Mutational analysis of a minibinder designed against a cyanobacterial acyl-CoA thioesterase

Target, an acyl-CoA thioesterase from Cyanophyceae (possibly a single domain): MPQPFIYDRQIHFADTDAAGVVYFANGLKICHEAYEASLAAANINLRTFFKGEAIAVPITHASIDFFKPMFCGDLVAISLKATLLTPASFQIDYQIYQPEPKTKAIANATTKHICIDAQRQRCSLAPELLQWLELTTI

Starting binder, 90 residues: GELTVEELLRLAPSTGRGRATLDADENGILLWRFEFENEDTDVVVEATIDARRARIVRFVLKRGGEEIEVSVESDDPFAPELLELVRLFQ

Predicted complex (target, then binder):
Amino acid sequence: MPQPFIYDRQIHFADTDAAGVVYFANGLKICHEAYEASLAAANINLRTFFKGEAIAVPITHASIDFFKPMFCGDLVAISLKATLLTPASFQIDYQIYQPEPKTKAIANATTKHICIDAQRQRCSLAPELLQWLELTTI
Amino acid sequence: GELTVEELLRLAPSTGRGRATLDADENGILLWRFEFENEDTDVVVEATIDARRARIVRFVLKRGGEEIEVSVESDDPFAPELLELVRLFQ
């Protein structure tokens, strides 16, 4: 039975020290860490992937909804699920939660991504990215 | 009144609840929108960023039905921090 991808993360002081604007943006930064970890777990070379010379995969939309605050020292988990939207685009849905002592929902986030070629025209997902997506759809 | 960019940055969510959204176009223009409550007042911050030029083009605060547009220069203390966060999402 396939398992969802889960990224464990301790909340650092810097993640919570910022007021308003920076505080909510840091939640999306933490979700991006989980995305990076999931790509690496699927054997995608991150340096090549994010350099984006032949194909780039930029974010076109991101959102995060916080339900509860995070505090320095909290141990959280981020789960993610990826969904194909078009042959050239996909969405990732994230959940941030505290698993212990009792599971507590912290935030939900969404990112949308498009694949573009060197001429910045939409193109199909590369085979390794399609494979990553299949592994994270559950 | 007259809020500095630094004072706008220090408006904090009083309950820890809120929403942030980013929308990007094909030209590298980003719109960040932050919604939260500060001292029983709804706060909305909108930042328009030209990511290619590493500049905040427009910064708007909406609080309690009032709208304050702030001119932001590239050397304001706020700008590098927000631009760094934008970079982390591509």
């Amino acid at each position: 039975m396939p398992q969802p991808f889960i990224y464990d993360r301790q909340i650092h002081f810097a993640d919570t020290d910022a007021a308003g604007v920076v505080y909510f943006a840091n939640g999306l930064k933490i979700c991006h860490e989980a995305y990076e970890a999931s790509l690496a777990a699927a054997n995608i070379n991150l340096r090549t992937f994010f350099k984006g010379e032949a194909i780039a995969v930029p974010i076109t939309h991101a959102s995060i909804d916080f339900f509860k605050p995070m505090f320095c020292g909290d141990l959280v988990a981020i789960s993610l699920k990826a969904t194909l939207l078009t042959p050239a685009s996909f969405q990732i849905d994230y959940q941030i939660y505290q698993p212990e002592p009792k599971t507590k929902a912290i935030a939900n986030a969404t990112t949308k991504h498009i694949c573009i070629d060197a001429q910045r025209q939409r193109c199909s997902l590369a085979p390794e990215l399609l494979q990553w997506l299949e592994l994270t759809t559950i | 009144g007259e809020l500095t960019v630094e004072e706008l940055l220090r408006l904090a969510p009083s309950t820890g609840r809120g929403r942030a959204t980013l929308d990007a176009d094909e030209n590298g223009i980003l719109l960040w929108r932050f919604e939260f409550e500060n001292e029983d007042t709804d706060v909305v911050v909108e930042a328009t960023i030209d990511a290619r030029r590493a500049r905040i083009v427009r910064f708007v605060l909406k609080r309690g039905g009032e709208e304050i547009e702030v001119s932001v220069e590239s050397d304001d203390p706020f700008a590098p921090e927000l631009l760094e966060l934008v970079r982390l999402f591509q």

The site combines a target strand, Thr60 to Phe66, with a neighbouring helix bearing Phe24, Ala25, Leu28 and Lys29. In the starting design, the binder's first strand pairs with the target strand through backbone hydrogen bonds from Gly18, Ala20, Leu22 and Ala24. Binder Arg19 forms a salt bridge with target Asp65, and the binder's second helix sets Leu85 against target Ala25 and Phe89 against target Ile59.

All structures, and all judgements of whether binding rises, falls or holds, come from computation rather than measurement. Each step mutates the template, meaning the best design so far, and is compared with it. Residues belong to the binder unless assigned to the target.

Step 1. With p.Ala20Glu, in the first strand, the modelled interface improves. Glu20 keeps alanine's backbone bond to target Ile64 and its contact with target Phe24, and its longer side chain also rests on Ile64. The pose shifts, bringing Leu9 and Trp32 onto target Phe24 and Phe34 onto target Phe66. The gain may owe more to this reseating than to the new charge. This variant becomes the template.

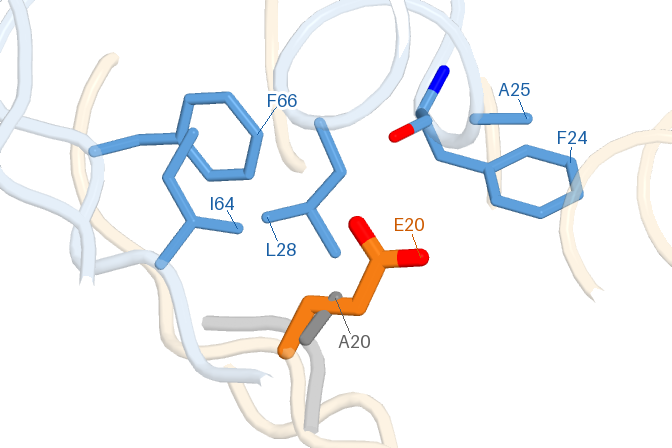
The p.Ala20Glu site with target Phe24, Ile64 and Phe66, showing the old side chain in gray, the new in orange and target residues in blue. Dashes in these pictures mark polar contacts in a single prediction; the text goes by what most predictions agree on, which may be fewer bonds.

Step 2. The pair p.Phe78Val and p.Phe89Met, both in the second helix, leaves predicted binding essentially unchanged. Phe78 only grazes target Tyr23 and Phe24, whereas Val78 sits against Phe24. Phe89 lies on target Ile59 and Ala62; Met89 covers Ile59, Thr60 and His61 and makes a backbone bond to Ile59. Both positions stay hydrophobic, which may explain the tolerance. The template is retained.

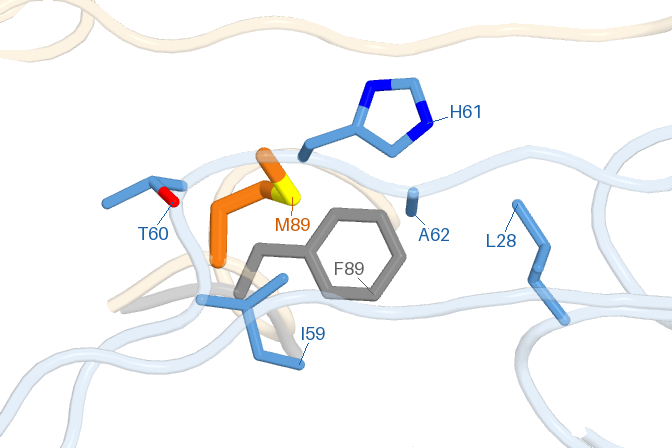
The p.Phe89Met site with target Ile59, Thr60, His61 and Ala62.

Step 3. For p.Phe89Glu, the predicted effect is negative. Glu89 leaves target Ile59 and Ala62, instead touching target Pro58 and forming a hydrogen bond to target Arg120 that involves the backbone. Leu85 also loses target Ala25. A carboxylate is costly to bury and probably cannot hold the helix on this nonpolar patch. The mutation is dropped.

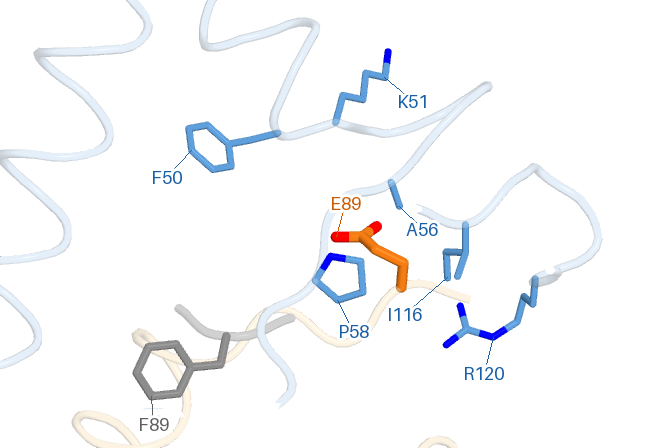
The p.Phe89Glu site, with the old binder laid onto the new pose, near target Pro58, Ile116 and Arg120.

Step 4. Introducing p.Gly16Met, in the loop before the first strand, makes little difference to computed binding. Gly16 has a backbone bond to target Lys68, while Met16 merely brushes target Phe66 and Phe67. That peripheral bond appears dispensable, and the added side chain finds little to engage. Glycine stays.

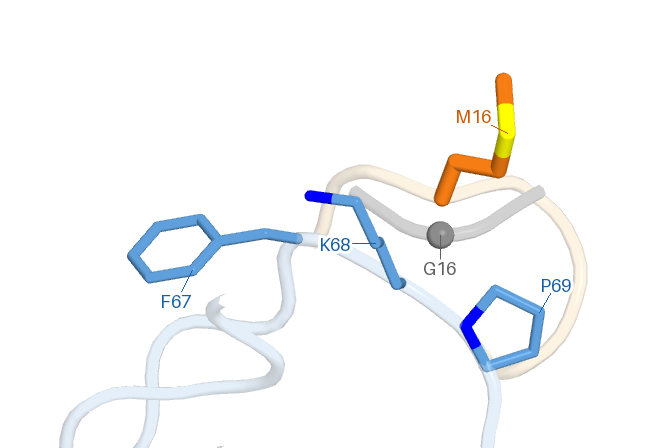
The p.Gly16Met site with target Phe67, Lys68 and Pro69.

Step 5. When p.Gly18Ile and p.Leu85Asp are combined, the modelled interface deteriorates sharply. In the template, Gly18 pairs with the backbone of target Phe66, and Leu85 rests on target Ala25 and Leu28. The variant cannot be placed on the target with confidence, so its contacts are unknown. Branched isoleucine could crowd the strand junction, and aspartate could put charge into a hydrophobic contact, but their effects cannot be separated. Neither is kept.

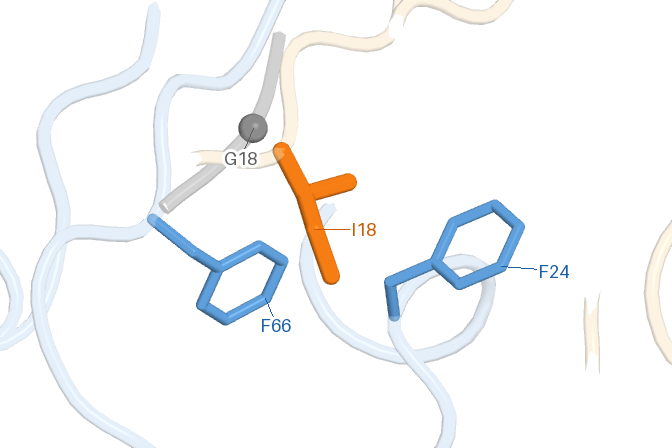
The p.Gly18Ile site with target Phe24 and Phe66.

Step 6. A variant carrying p.Pro77Ile and p.Glu84Asp ranks about level with the template. Loop position 77 has no consistent target contact with either residue. In the second helix, Asp84 forms a salt bridge with target Lys29, which Glu84 scarcely reaches, while Glu20 loses target Phe24. Exposed ion pairs compete with water, so the new one may be worth little. The template stands.

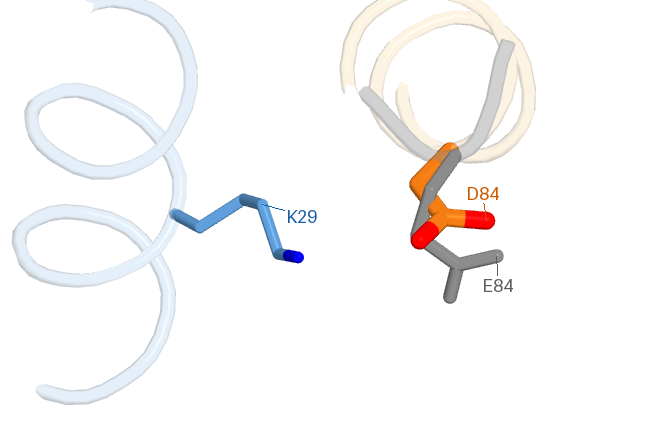
The p.Glu84Asp site with target Lys29.

Step 7. Computed binding goes up with p.Pro13Gly and p.Ala24Met. In the first helix, Pro13 lightly touches target Val22, Phe24, Lys68 and Pro69, and Gly13 is similarly marginal, near target Val21 and Pro69. At the end of the paired strand, Met24 keeps alanine's backbone bond and packing with target Thr60. Glu20 loses target Phe24. These contacts do not explain the gain; a relaxed helix end or a fuller fit at Thr60 is conceivable, but neither mutation is isolated. Both enter the template.

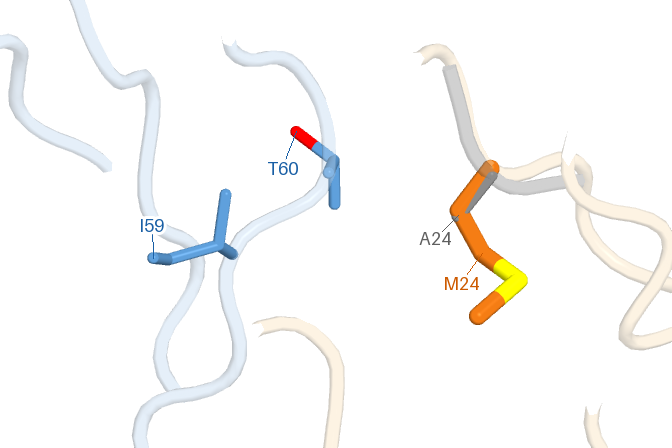
The p.Ala24Met site with target Ile59 and Thr60.

Step 8. After p.Phe78Tyr, predicted binding is reduced. Either ring makes only glancing contact with target Tyr23, so the added hydroxyl gains no evident partner on the target. Elsewhere, the hydrogen bond from Glu6 to target Tyr23 disappears. Position 78 may prefer a nonpolar side chain, although the contacts say little about why. Phenylalanine is retained.

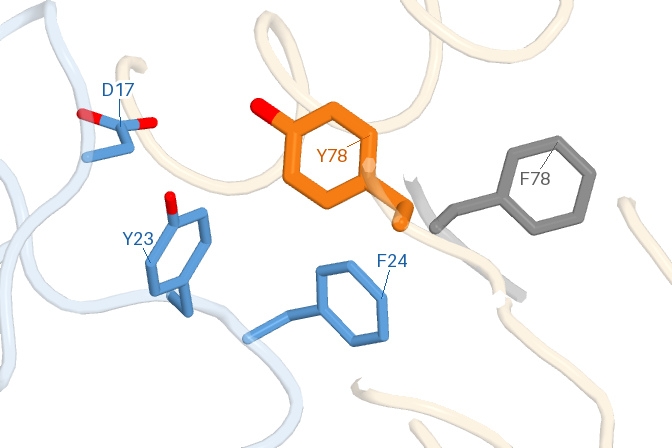
The p.Phe78Tyr site with target Asp17, Tyr23 and Phe24.

Step 9. On its own, p.Phe89Met has a roughly neutral predicted effect. Phe89 in this template spans target Ile59 through Ala62. Met89 covers Ile59 through His61 and adds a backbone bond to Ile59, while Leu22 picks up target Ala62 and Leu88 meets target Lys29. Together with steps 2 and 3, this suggests that the patch needs hydrophobic bulk but not necessarily a ring. The template is unchanged.

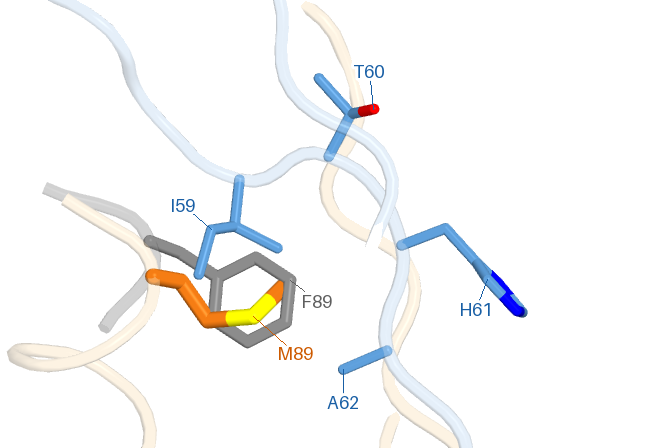
The p.Phe89Met site with target Ile59, Thr60, His61 and Ala62.

Step 10. The first-helix mutations p.Leu9Phe and p.Gly13Asp give a design that ranks worse. Phe9 contacts target Phe24 as leucine does. Asp13, replacing a glycine that hardly meets the target, brings a negative charge close to target Asp17. The Glu6 bond to target Tyr23 and the Glu81 salt bridge to target Lys29 are both lost. Repulsion is a plausible cause, though the larger ring at position 9 may contribute. Both mutations are discarded.

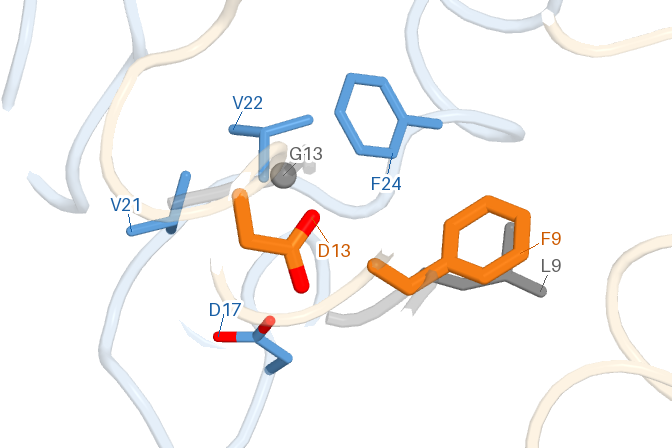
The p.Gly13Asp and p.Leu9Phe sites with target Asp17, Val21, Val22 and Phe24.

Step 11. Computed binding holds about steady with p.Val57Leu. This fourth-strand position makes no lasting target contact before or after the conservative exchange. The Glu6 bond to target Tyr23 disappears here too, so its loss alone is a weak explanation for declines in other steps. Valine stays.

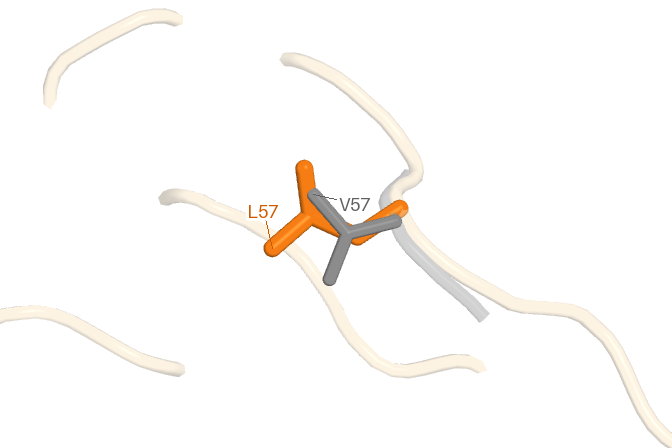
The p.Val57Leu site, with no target residue close enough to be drawn.

Step 12. With p.Met24Phe, computed binding goes down. The new phenylalanine preserves the backbone bond to target Thr60 but not methionine's packing on it. Phe89 also loses target Thr60 and His61, and Glu6 loses target Tyr23, although Leu88 gains target Lys29. A rigid ring may fit this corner less readily than small alanine or flexible methionine, disturbing the adjacent helix end. Met24 is kept.

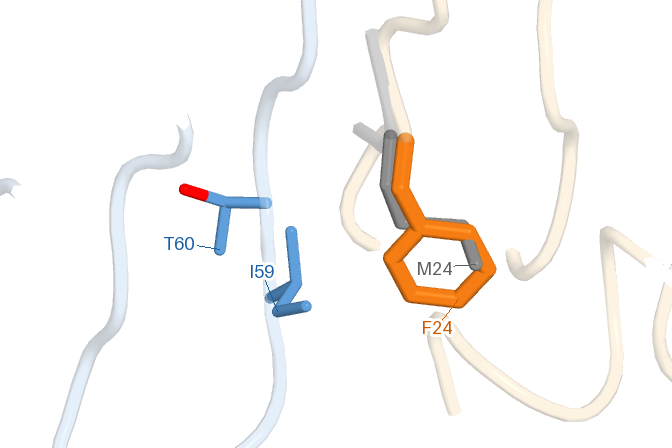
The p.Met24Phe site with target Ile59 and Thr60.

Step 13. Pairing p.Phe78Tyr with p.Glu81Gly reduces predicted binding. Tyr78 now packs against target Tyr23 and forms a hydrogen bond with it involving the backbone. However, Gly81 gives up glutamate's packing on Tyr23 and its salt bridge to target Lys29, leaving only faint contacts. Glu6 loses target Tyr23, and Phe89 loses target Ala62. Glycine may also weaken the helix, but since Tyr78 alone ranks worse, the cost of Gly81 is uncertain. Neither is carried forward.

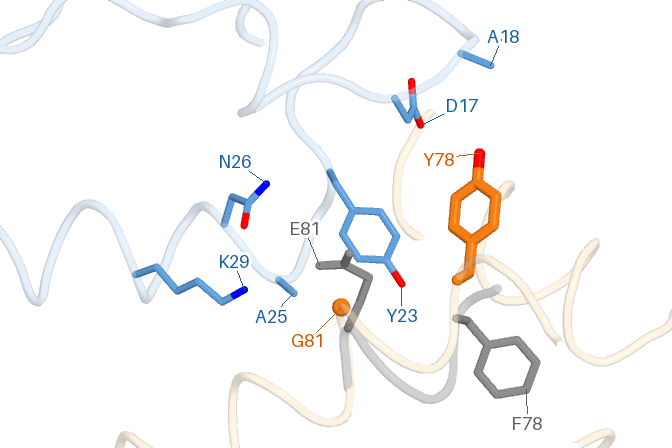
The p.Glu81Gly and p.Phe78Tyr sites with target Tyr23, Ala25, Asn26 and Lys29.

Step 14. The predicted effect of p.Glu6Leu with p.Phe89Tyr is negative. In the first helix, Leu6 trades glutamate's hydrogen bond to target Tyr23 for nonpolar contact. Tyr89 covers the same stretch as phenylalanine, target Ile59 through Ala62. Glu20 gains target Leu28, while Met24 no longer packs on target Thr60. A hydroxyl at position 89 could crowd that corner or be poorly solvated, but the pair does not reveal which mutation is responsible. The template remains.

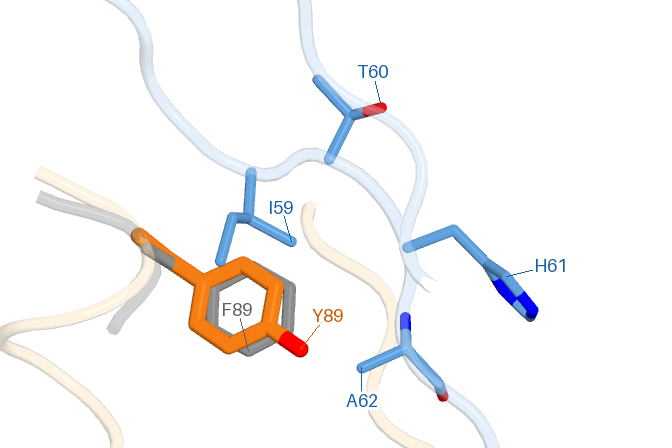
The p.Phe89Tyr site with target Ile59, Thr60, His61 and Ala62.

Step 15. The modelled interface deteriorates with p.Glu20Met and p.Trp32Phe. Met20 retains glutamate's backbone bond and packing with target Ile64, and extends to target Phe24 and Leu28. In the second strand, the smaller Phe32 still meets target Phe24, as tryptophan does. Glu6 loses target Tyr23, and Glu81 loses its salt bridge to target Lys29. Extra hydrophobic contact is thus no guarantee of a better prediction, though either mutation could cause the decline. Both are set aside.

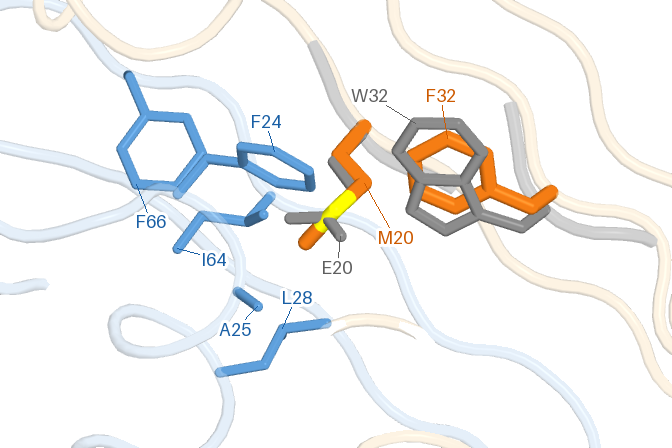
The p.Glu20Met and p.Trp32Phe sites with target Phe24, Leu28, Ile64 and Phe66.

Step 16. The p.Glu20Pro variant ranks far worse. Pro20 still shows packing and a backbone bond with target Ile64, and it touches target Phe24. Yet Gly16 loses its backbone bond to target Phe67, Leu9 leaves target Phe24, and Glu6 leaves target Tyr23. New contacts from Thr21, Leu85 and Leu88, to target His61, Leu28 and Ile59 respectively, do not compensate. Proline lacks an amide hydrogen and restricts the backbone, so it probably distorts the paired strand. Glu20 stays.

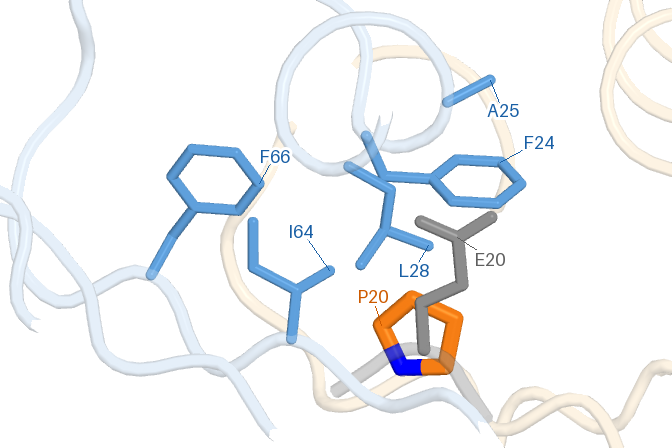
The p.Glu20Pro site with target Phe24, Leu28, Ile64 and Phe66.

Step 17. For p.Phe78Arg, computed binding goes down. Phenylalanine's slight contact with target Tyr23 gives way to no stable target contact, and Glu6 loses Tyr23 while Glu20 regains target Phe24. With valine tolerated in step 2 and tyrosine disfavored in step 8, the result fits a nonpolar preference, perhaps reflecting packing within the binder. The mutation is not adopted.

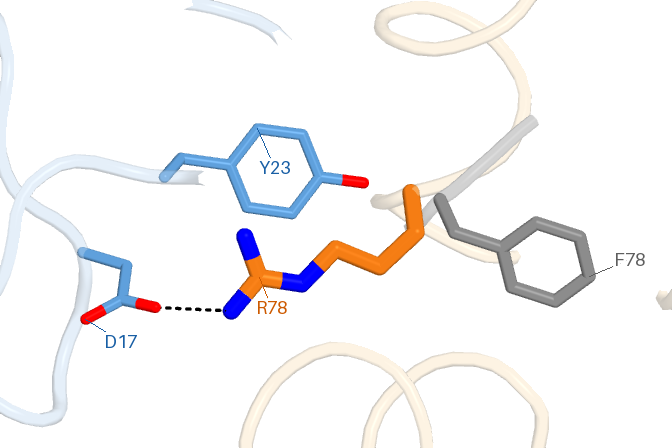
The p.Phe78Arg site with target Asp17 and Tyr23.

The best design overall is the template from step 7, carrying p.Pro13Gly, p.Ala20Glu and p.Ala24Met. It ranks far better than the starting binder, and its interface is predicted with confidence.

Final binder: GELTVEELLRLAGSTGRGRETLDMDENGILLWRFEFENEDTDVVVEATIDARRARIVRFVLKRGGEEIEVSVESDDPFAPELLELVRLFQ

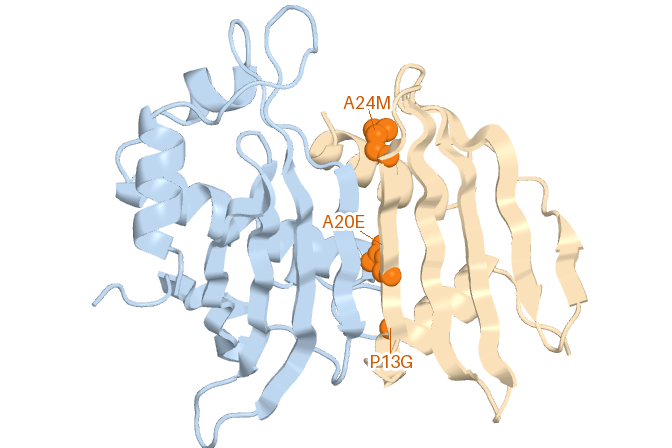
The final complex, with the target in pale blue, the binder in pale orange and the side chains that differ from the start as orange spheres.

The predictions favor a binder that extends the target's sheet, with an undistorted strand pairing positions 18, 20, 22 and 24 with target Phe66, Ile64, Ala62 and Thr60. Glutamate at position 20 ranks above alanine, while proline is strongly disfavored. Flexible methionine suits position 24 better than phenylalanine, although its gain is seen only together with Gly13. The favored design also keeps Gly18, along with Arg19 opposite target Asp65.

Beside the strand, the favored arrangement is mostly hydrophobic. Leu9 and Trp32 cover target Phe24, Phe34 meets target Phe66, Leu85 rests on target Ala25 and Lys29, and Leu88 on target Leu28 and His32. Position 89 calls for a large nonpolar residue, phenylalanine or methionine, over target Ile59 to His61. Glu81 supplies a salt bridge to target Lys29, though adding one from position 84 shows no predicted benefit.

The predictions argue against glutamate at position 89 and against tyrosine or arginine at position 78. Paired mutations give less certain warnings against bulk at position 18, charge at position 85, tyrosine at position 89 and an acidic residue at position 13, near target Asp17. The substitutions tried at positions 16, 57 and 77 bring no appreciable change in computed binding.